Substitutions in a nanobody against a Prevotella winged helix-turn-helix domain

Target sequence: MVEKKNVTKTTTKRTATKKACVKKAPVKVDLSSENVGFKAGDVYNALVAENRGLAVSEIAKTANISIEEAYLGIGWLLKEGKINSEDEKLVLA

Starting nanobody: QVQLVESGGGLVQAGDSLRLACAASGIAFSVYVMGWFRQAPGKEREYIARIDAGDGRTYYADSVKGRYTISRDNAKNTAYLQMNSLKPEDTANYYCAALFDIGDSSSEKFYEYWGQGTQVTVSS

Predicted structure:
């Protein structure tokens, strides 16, 4: 004689609140589409102003933007074919 | 350092014309969309016109269509706004703005660089 036992699969208590102690990370980069455009223009202008290939760090300094912001603009410009990557530098296409 | 400087504003009578200019420096002007916006006292800034880089196609807000003409001279790094048949409701501070060539927009949030404005006052 084999007894079948019902198994209750639901024993979860839900807490009503997350911990409120999530520390704010610094906001590093605005990822909005308009800011990507701003940084693309900033990078392009830096390359035109220097009229030579620039490393990413040189672009960031010339444009007075962060490295992270420079990569936003560089990515867009590469995708659009407005710049090329040559020997670890960015050049106007 | 980028700078946009508007000029050509002033006090005129209803029905008059004015031409505004926006002189740009510090940008690769020919690859920027140039736009004109205006702000009347106590109102939000309103889009009025833009001219694309490249093909120079123009676009106008309905409030000024047929009366205003935007143009550009890439050799002079200057955009222009010809305003005809001016009305008292055209009284505003007029701003030029520049948008890197990432599409077109009538929304001011896409324009990175702004002039300080030039006042246009149209008396009735």
């Amino acid at each position: 004689m084999v007894e079948k036992k019902n198994v209750t699969k639901t024993t979860t208590k839900r807490t009503a609140t997350k911990k409120a102690c999530v520390k704010k990370a610094p906001v590093k980069v605005d990822l909005s589409s308009e800011n990507v455009g701003f940084k693309a223009g900033d990078v392009y202008n830096a390359l035109v102003a220097e009229n030579r290939g620039l490393a990413v760090s040189e672009i960031a300094k010339t444009a007075n933007i962060s490295i992270e912001e420079a990569y936003l603009g560089i990515g867009w410009l590469l995708k659009e074919g407005k710049i090329n990557s040559e020997d670890e530098k960015l050049v106007l296409a | 350092q980028v700078q946009l400087v508007e000029s050509g504003g002033g006090l005129v009578q209803a029905g008059d014309s004015l031409r505004l200019a926006c002189a740009a420096s510090g940008i690769a002007f020919s690859v920027y969309v140039m736009g004109w916006f205006r702000q009347a006292p106590g109102k939000e800034r309103e889009y009025i016109a833009r001219i694309d880089a490249g093909d120079g196609r123009t676009y106008y807000a309905d409030s000024v269509k047929g009366r205003y003409t935007i143009s550009r001279d890439n050799a002079k790094n200057t955009a222009y706004l010809q305003m005809n048949s001016l009305k008292p409701e055209d009284t505003a501070n007029y701003y030029c703005a520049a948008l890197f060539d990432i599409g077109d927009s009538s929304s001011e949030k896409f324009y990175e660089y702004w002039g300080q404005g030039t006042q246009v006052t149209v008396s009735s």

The target was a winged helix-turn-helix domain from Prevotella. The site was mostly helical, with aromatic F38 and Y44, small G37, A40 and G41, aliphatic V48 and L77, polar S33 and N45, and acidic E34 and D42. A loop contributed K82.

All structures and binding effects here came from prediction, not measurement. Numbering is sequential along each chain and follows no antibody scheme. Each mutant was made from, and compared with, the parent, meaning the best design so far. All substitutions were in the nanobody's binding loops, CDR1 to CDR3.

Mutant 1. Y32L+F100S+E112S removed an aromatic ring from CDR1, and a ring and a negative charge from CDR3. The starting design had no reliable binding pose, so the old residues' contacts were unknown. The substitutions were predicted to make the binder less potent at binding the target. The mutant could not be placed reliably either, leaving the loss unexplained.

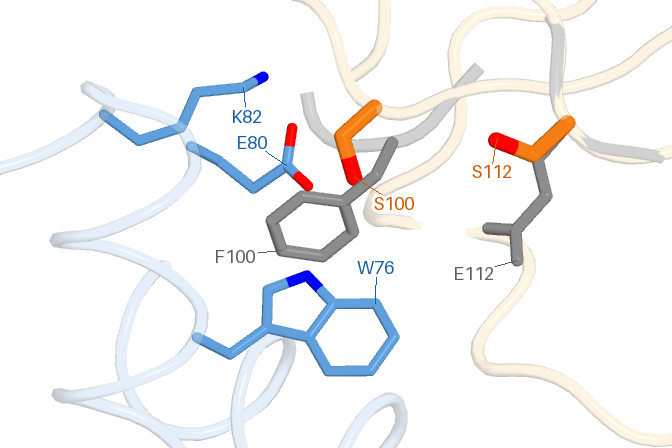
F100S and E112S are shown near target W76, E80 and K82, with the old binder laid onto the new pose, old side chains gray, new ones orange and target residues blue. Dashes in these pictures mark polar contacts in a single prediction; the discussion ignores those that don't recur across predictions.

Mutant 2. V31L+F110P+E112M enlarged a CDR1 side chain and put proline and methionine into CDR3, again at positions with no known contacts. The predicted verdict was detrimental. No dependable pose emerged to show why.

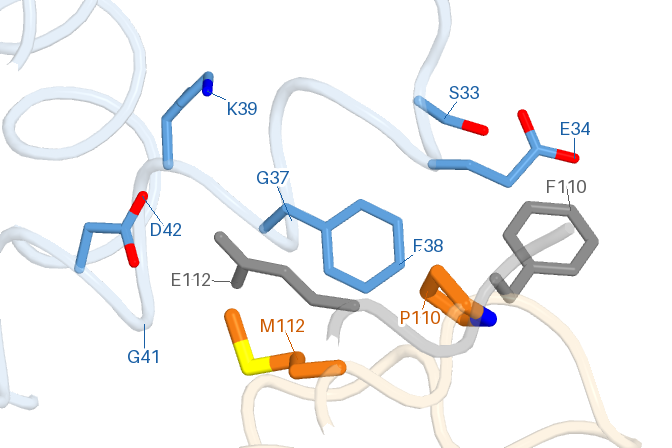
E112M and F110P are shown near target E34, F38, K39 and D42.

Mutant 3. Y111T exchanged a CDR3 aromatic residue, its partners unknown, for a small, branched one. With it, the binder was expected to bind less avidly. Its placement remained uncertain, and the starting design stayed the parent.

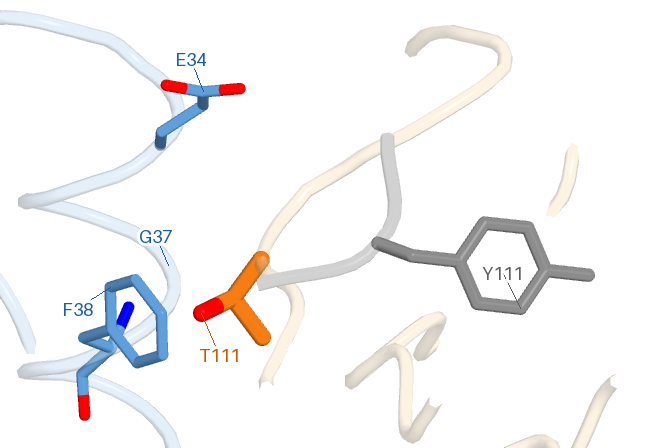
Y111T is shown near target E34, G37 and F38, with the old binder laid onto the new pose.

Mutant 4. E112R reversed the charge of a CDR3 residue with no assignable contacts. It was predicted to make binding more potent, and the mutant became the parent. In a now credible pose, R112 lay against target F38 and formed a salt bridge with target D42, despite the like charge of target K39 nearby. The original glutamate had probably been repelled by D42.

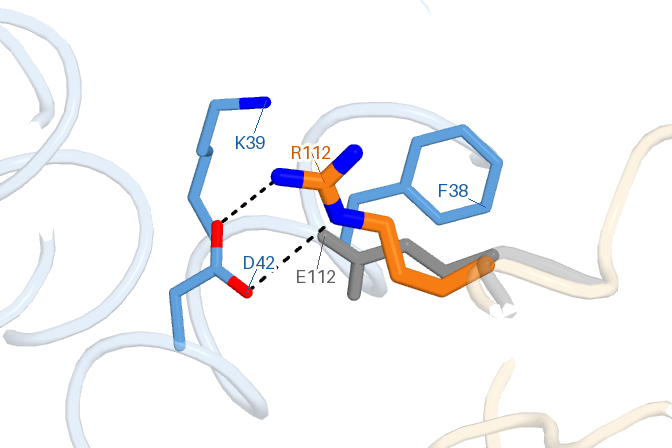
E112R is shown with target F38, K39 and D42.

Mutant 5. F100L replaced a CDR3 ring that nestled against target A40, G41, Y44, L77 and K82. The change was computed to be harmful, and the pose became uncertain. Small residues such as alanine and glycine leave a shallow hollow on a helix, which a flat ring may have filled better than leucine.

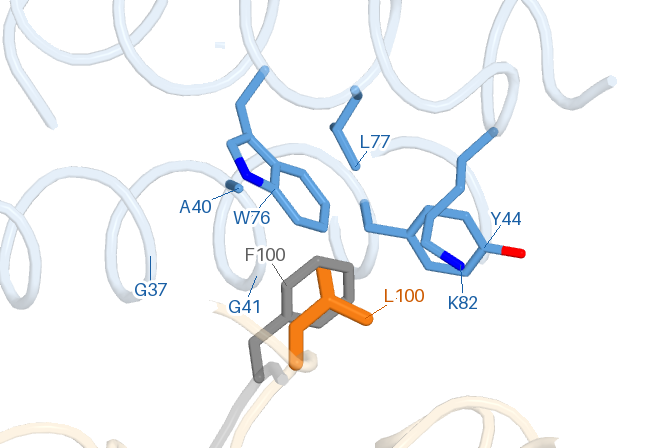
F100L is shown with target A40, G41, Y44, L77 and K82.

Mutant 6. V31M lengthened a CDR1 residue that touched target Y44. The binder was expected to bind more avidly, and the substitution was carried forward. M31 kept that contact and also reached target K82, suggesting that its longer, flexible chain covered more surface. Elsewhere, binder I27 gained contact with target N45, and binder F100 with target W76.

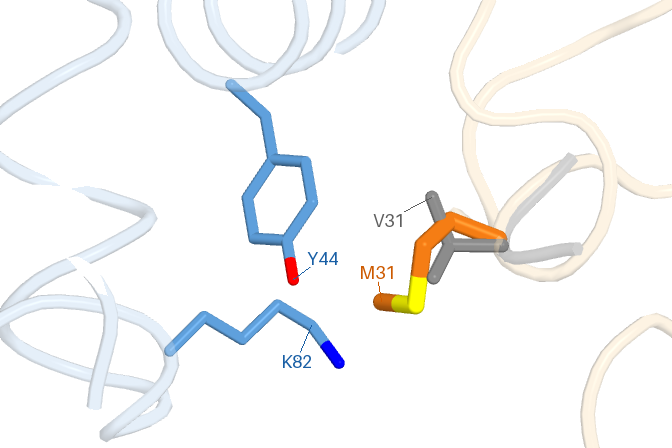
V31M is shown with target Y44 and K82.

Mutant 7. G54D+L99A+R112Q changed two residues without stable contacts, in CDR2 and CDR3, and the arginine beside target F38, K39 and D42. Together they raised predicted binding potency, giving a new parent. D54 formed a salt bridge with target K82, while A99 had no steady partner. Q112 still rested on target F38 and hydrogen-bonded to D42. Binder Y32 and F100 lost their packing against target N45 and W76, respectively. The new ion pair or relief from repulsion by target K39 may have helped, but neither was tested alone.

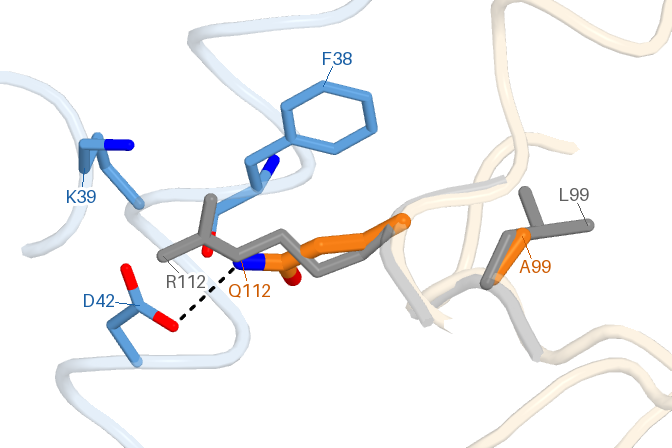
R112Q and L99A are shown with target F38, K39 and D42.

Mutant 8. A28S+Y32F+F100I altered three interface residues. In CDR1, A28 touched target Y44 and made a backbone hydrogen bond to target N45, to which binder Y32 also bonded. F100 covered target A40, G41, Y44 and L77. The predicted verdict was strongly detrimental, with no trustworthy pose. Losing the tyrosine hydroxyl and the flat CDR3 ring could both have contributed.

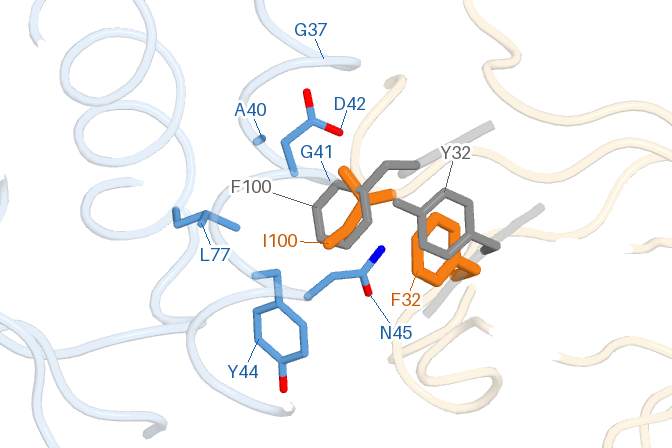
F100I and Y32F are shown with target A40, G41, Y44, N45 and L77.

Mutant 9. F100L+F110D+Y111L removed three CDR3 rings: F100 from the hollow around target G41, F110 from target S33 and E34, and Y111 from the edge of target F38. The binder was expected to bind far less avidly. It could no longer be placed with confidence, plausibly because so much aromatic packing had gone.

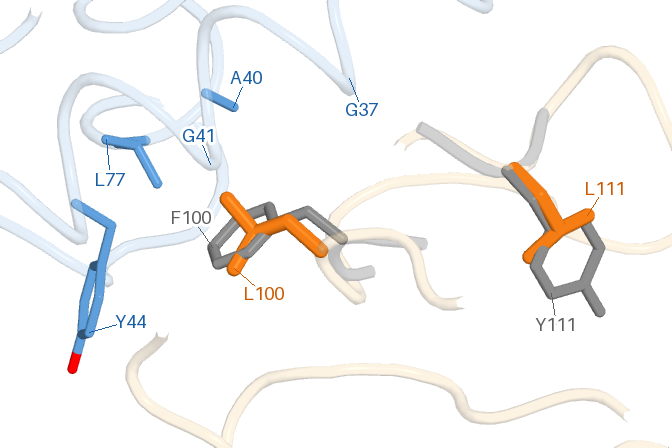
F100L and Y111L are shown near target G41, Y44 and L77, with the mutant laid onto the parent's pose.

Mutant 10. G26S+D101Y+Y111I changed one CDR1 and two CDR3 residues that only grazed target N45, W76 and F38, respectively. The set was predicted to make binding less potent. S26 had no stable contact, Y101 leaned on target E80 and K82, and I111 still skimmed target F38, whose backbone gained a hydrogen bond from binder Q112. These contacts did not explain the decline.

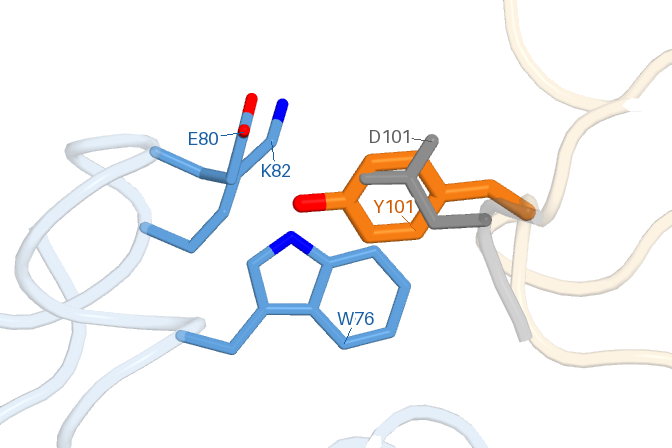
D101Y is shown with target W76, E80 and K82.

Mutant 11. Y32Q+F100Y+D101F replaced the tyrosine bonded to target N45, the ring in the hollow and the aspartate brushing target W76. The computed effect was severely detrimental. Q32 had no steady partner. Y100 stayed in the hollow and hydrogen-bonded to target E80 but lost target Y44. F101 settled against target S33, G37 and W76, and binder Y113 gained a bond to target N45. The lost interactions apparently mattered more than the new ones.

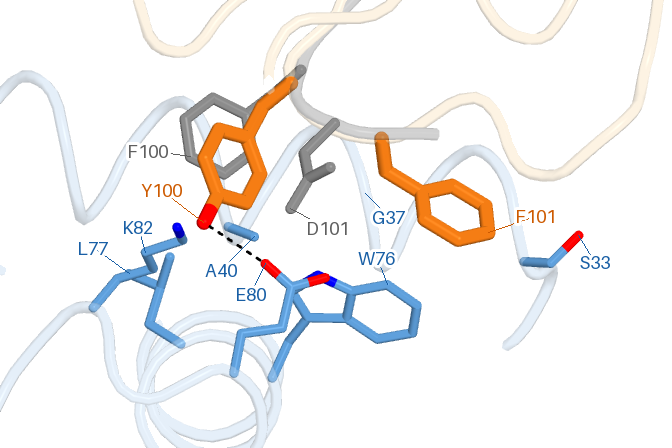
F100Y and D101F are shown with target S33, G37, A40, W76, L77 and E80.

Mutant 12. M31V+A53S+I102A shortened the methionine spanning target Y44 and K82, and changed CDR2 and CDR3 residues that lacked stable contacts. The binder was modelled as binding less avidly. V31 reached only target Y44, while S53 and A102 gained no partners. The lost K82 contact was the likeliest cause, consistent with mutant 6.

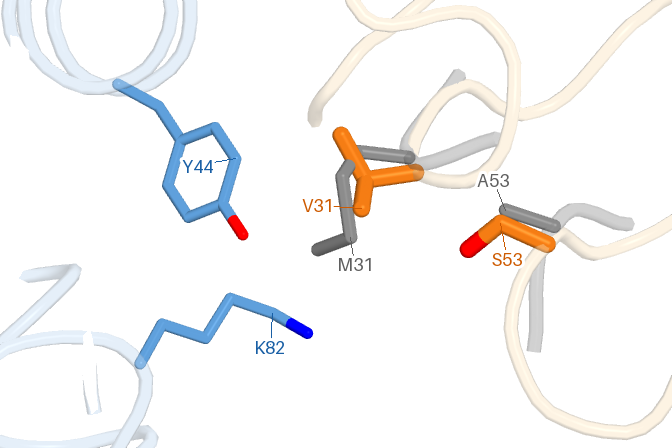
M31V and A53S are shown with target Y44 and K82.

Mutant 13. G26P+A28N+Y113F changed the glycine skirting target N45, the alanine engaging target Y44 and N45, and a CDR3 tyrosine hydrogen-bonded to target D42. Predicted binding potency fell sharply. P26 made no lasting contact, N28 touched and hydrogen-bonded to target Y44 but lost N45, and F113 scarcely reached target D42. The missing hydrogen bonds may have been responsible, though proline could also have strained CDR1.

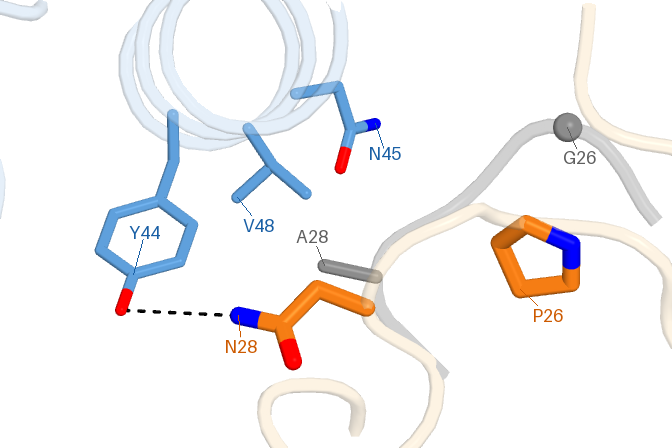
A28N and G26P are shown with target Y44, N45 and V48.

Mutant 14. Q112I put a branched, nonpolar side chain where glutamine lay on target F38 and bonded to D42. The predicted verdict was highly detrimental, and no reliable pose remained. Isoleucine's side chain cannot donate a hydrogen bond, so it probably left the target's carboxylate short of a partner.

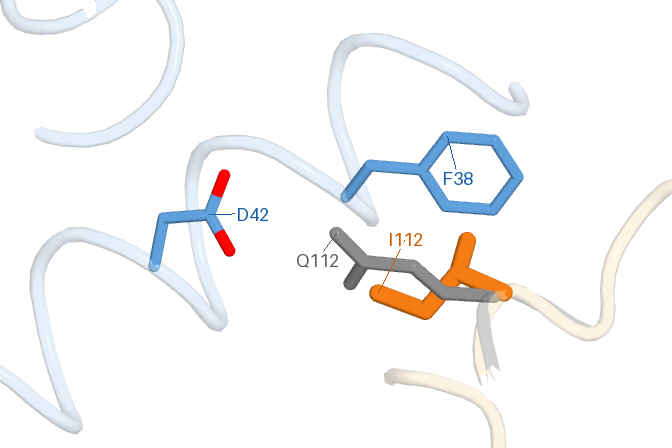
Q112I is shown near target F38 and D42, with the mutant laid onto the parent's pose.

Mutant 15. Y32F removed only the hydroxyl from the tyrosine hydrogen-bonded to target N45. With it, the binder was expected to bind much less avidly. F32 sat against target G41 and N45, but the bond was gone. Packing apparently could not replace that polar link.

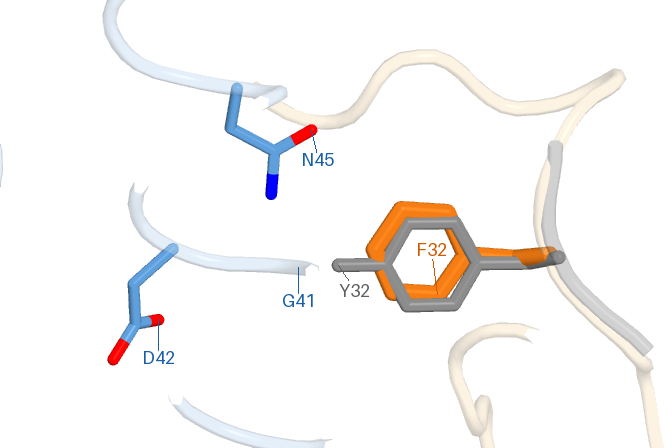
Y32F is shown with target G41, D42 and N45.

Mutant 16. M31V+D54G+Q112R restored earlier residues in place of the methionine on target Y44 and K82, the aspartate paired with K82, and the glutamine on target F38 and D42. The reversions were predicted to lower binding potency. V31 kept only target Y44, G54 had no partner, and R112 again bridged to target D42 near K39. Binder Y32 gained packing against target N45 and a bond to the backbone of target G41. Releasing target K82 and restoring the like-charge pair may have outweighed those gains.

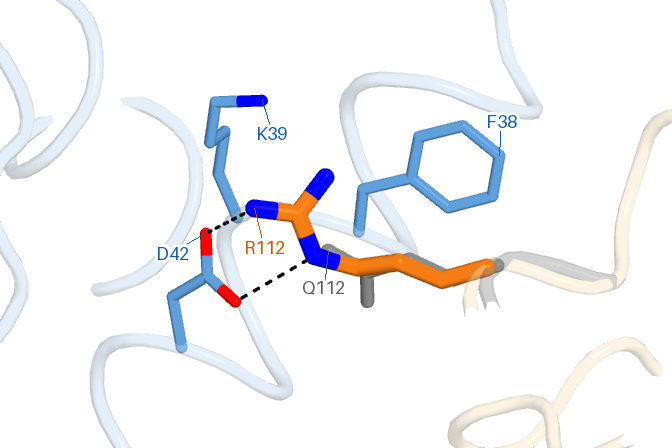
Q112R is shown with target F38, K39 and D42.

Mutant 17. D101G+I102A+G103I rewrote a CDR3 stretch whose only contact was a glancing one between D101 and target W76. The computed verdict was beneficial, and the mutant became the parent. None of the new residues touched the target steadily, so contacts did not explain the gain. A change in the loop's shape or charge beside binder F100 was one possibility.

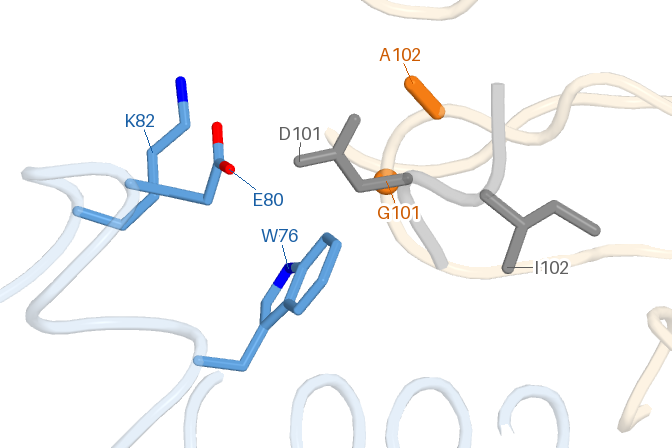
I102A and D101G are shown near target W76, E80 and K82.

Mutant 18. F110Y+Y111W+Y113N changed CDR3 residues that respectively rested on target E34, brushed F38 and hydrogen-bonded to D42. The binder was expected to bind far less avidly. Y110 and W111 kept their predecessors' contacts, but N113 had no steady partner. Asparagine was probably too short to reach target D42, although that substitution was not isolated.

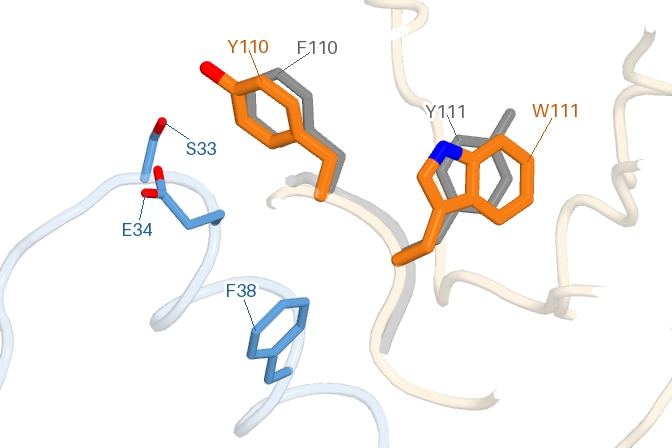
F110Y and Y111W are shown with target S33, E34 and F38.

The best design was mutant 17, carrying V31M+G54D+L99A+D101G+I102A+G103I+E112Q. It had a confidently modelled interface and was predicted to bind far better than the starting nanobody.

Final sequence: QVQLVESGGGLVQAGDSLRLACAASGIAFSMYVMGWFRQAPGKEREYIARIDADDGRTYYADSVKGRYTISRDNAKNTAYLQMNSLKPEDTANYYCAAAFGAIDSSSEKFYQYWGQGTQVTVSS

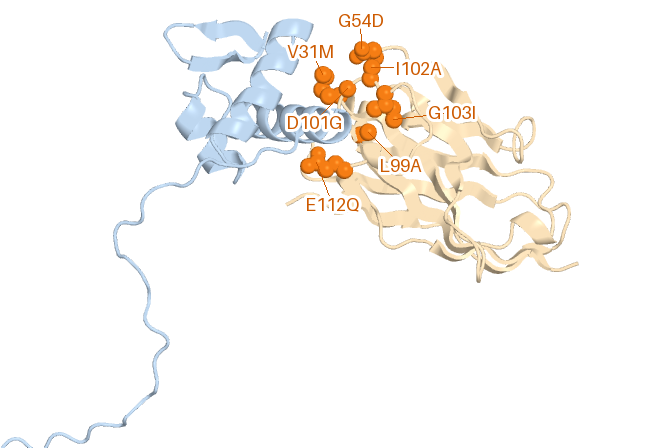
The whole final complex is shown with the target pale blue, the binder pale orange and side chains that differ from the start as orange spheres.

Against this target, the predictions favored an interface carried by CDR1 and CDR3. In CDR3, they favored phenylalanine at 100, over target A40, G41, Y44 and L77, and a hydrogen-bond donor at 112, glutamine or arginine, lying on target F38 and reaching D42. Binder Y113 also bonded to that aspartate, while binder K109 and F110 rested on target E34. In CDR1, they favored small A28 beside target Y44 and N45, long M31 across target Y44 and K82, and the hydroxyl of Y32 for target N45. Binder D54 and the new residues at 101 to 103 were supported only in combinations, and the D54 salt bridge was not among the final model's contacts.

The predictions argued against an acidic or branched nonpolar residue at 112, leucine at 100 and phenylalanine at 32. Every mutant that replaced F100 or Y113 fared worse, though mostly alongside other substitutions. Overall, they favored preserving the ring in the hollow and the hydrogen bonds to target D42 and N45 over adding contacts around the edge.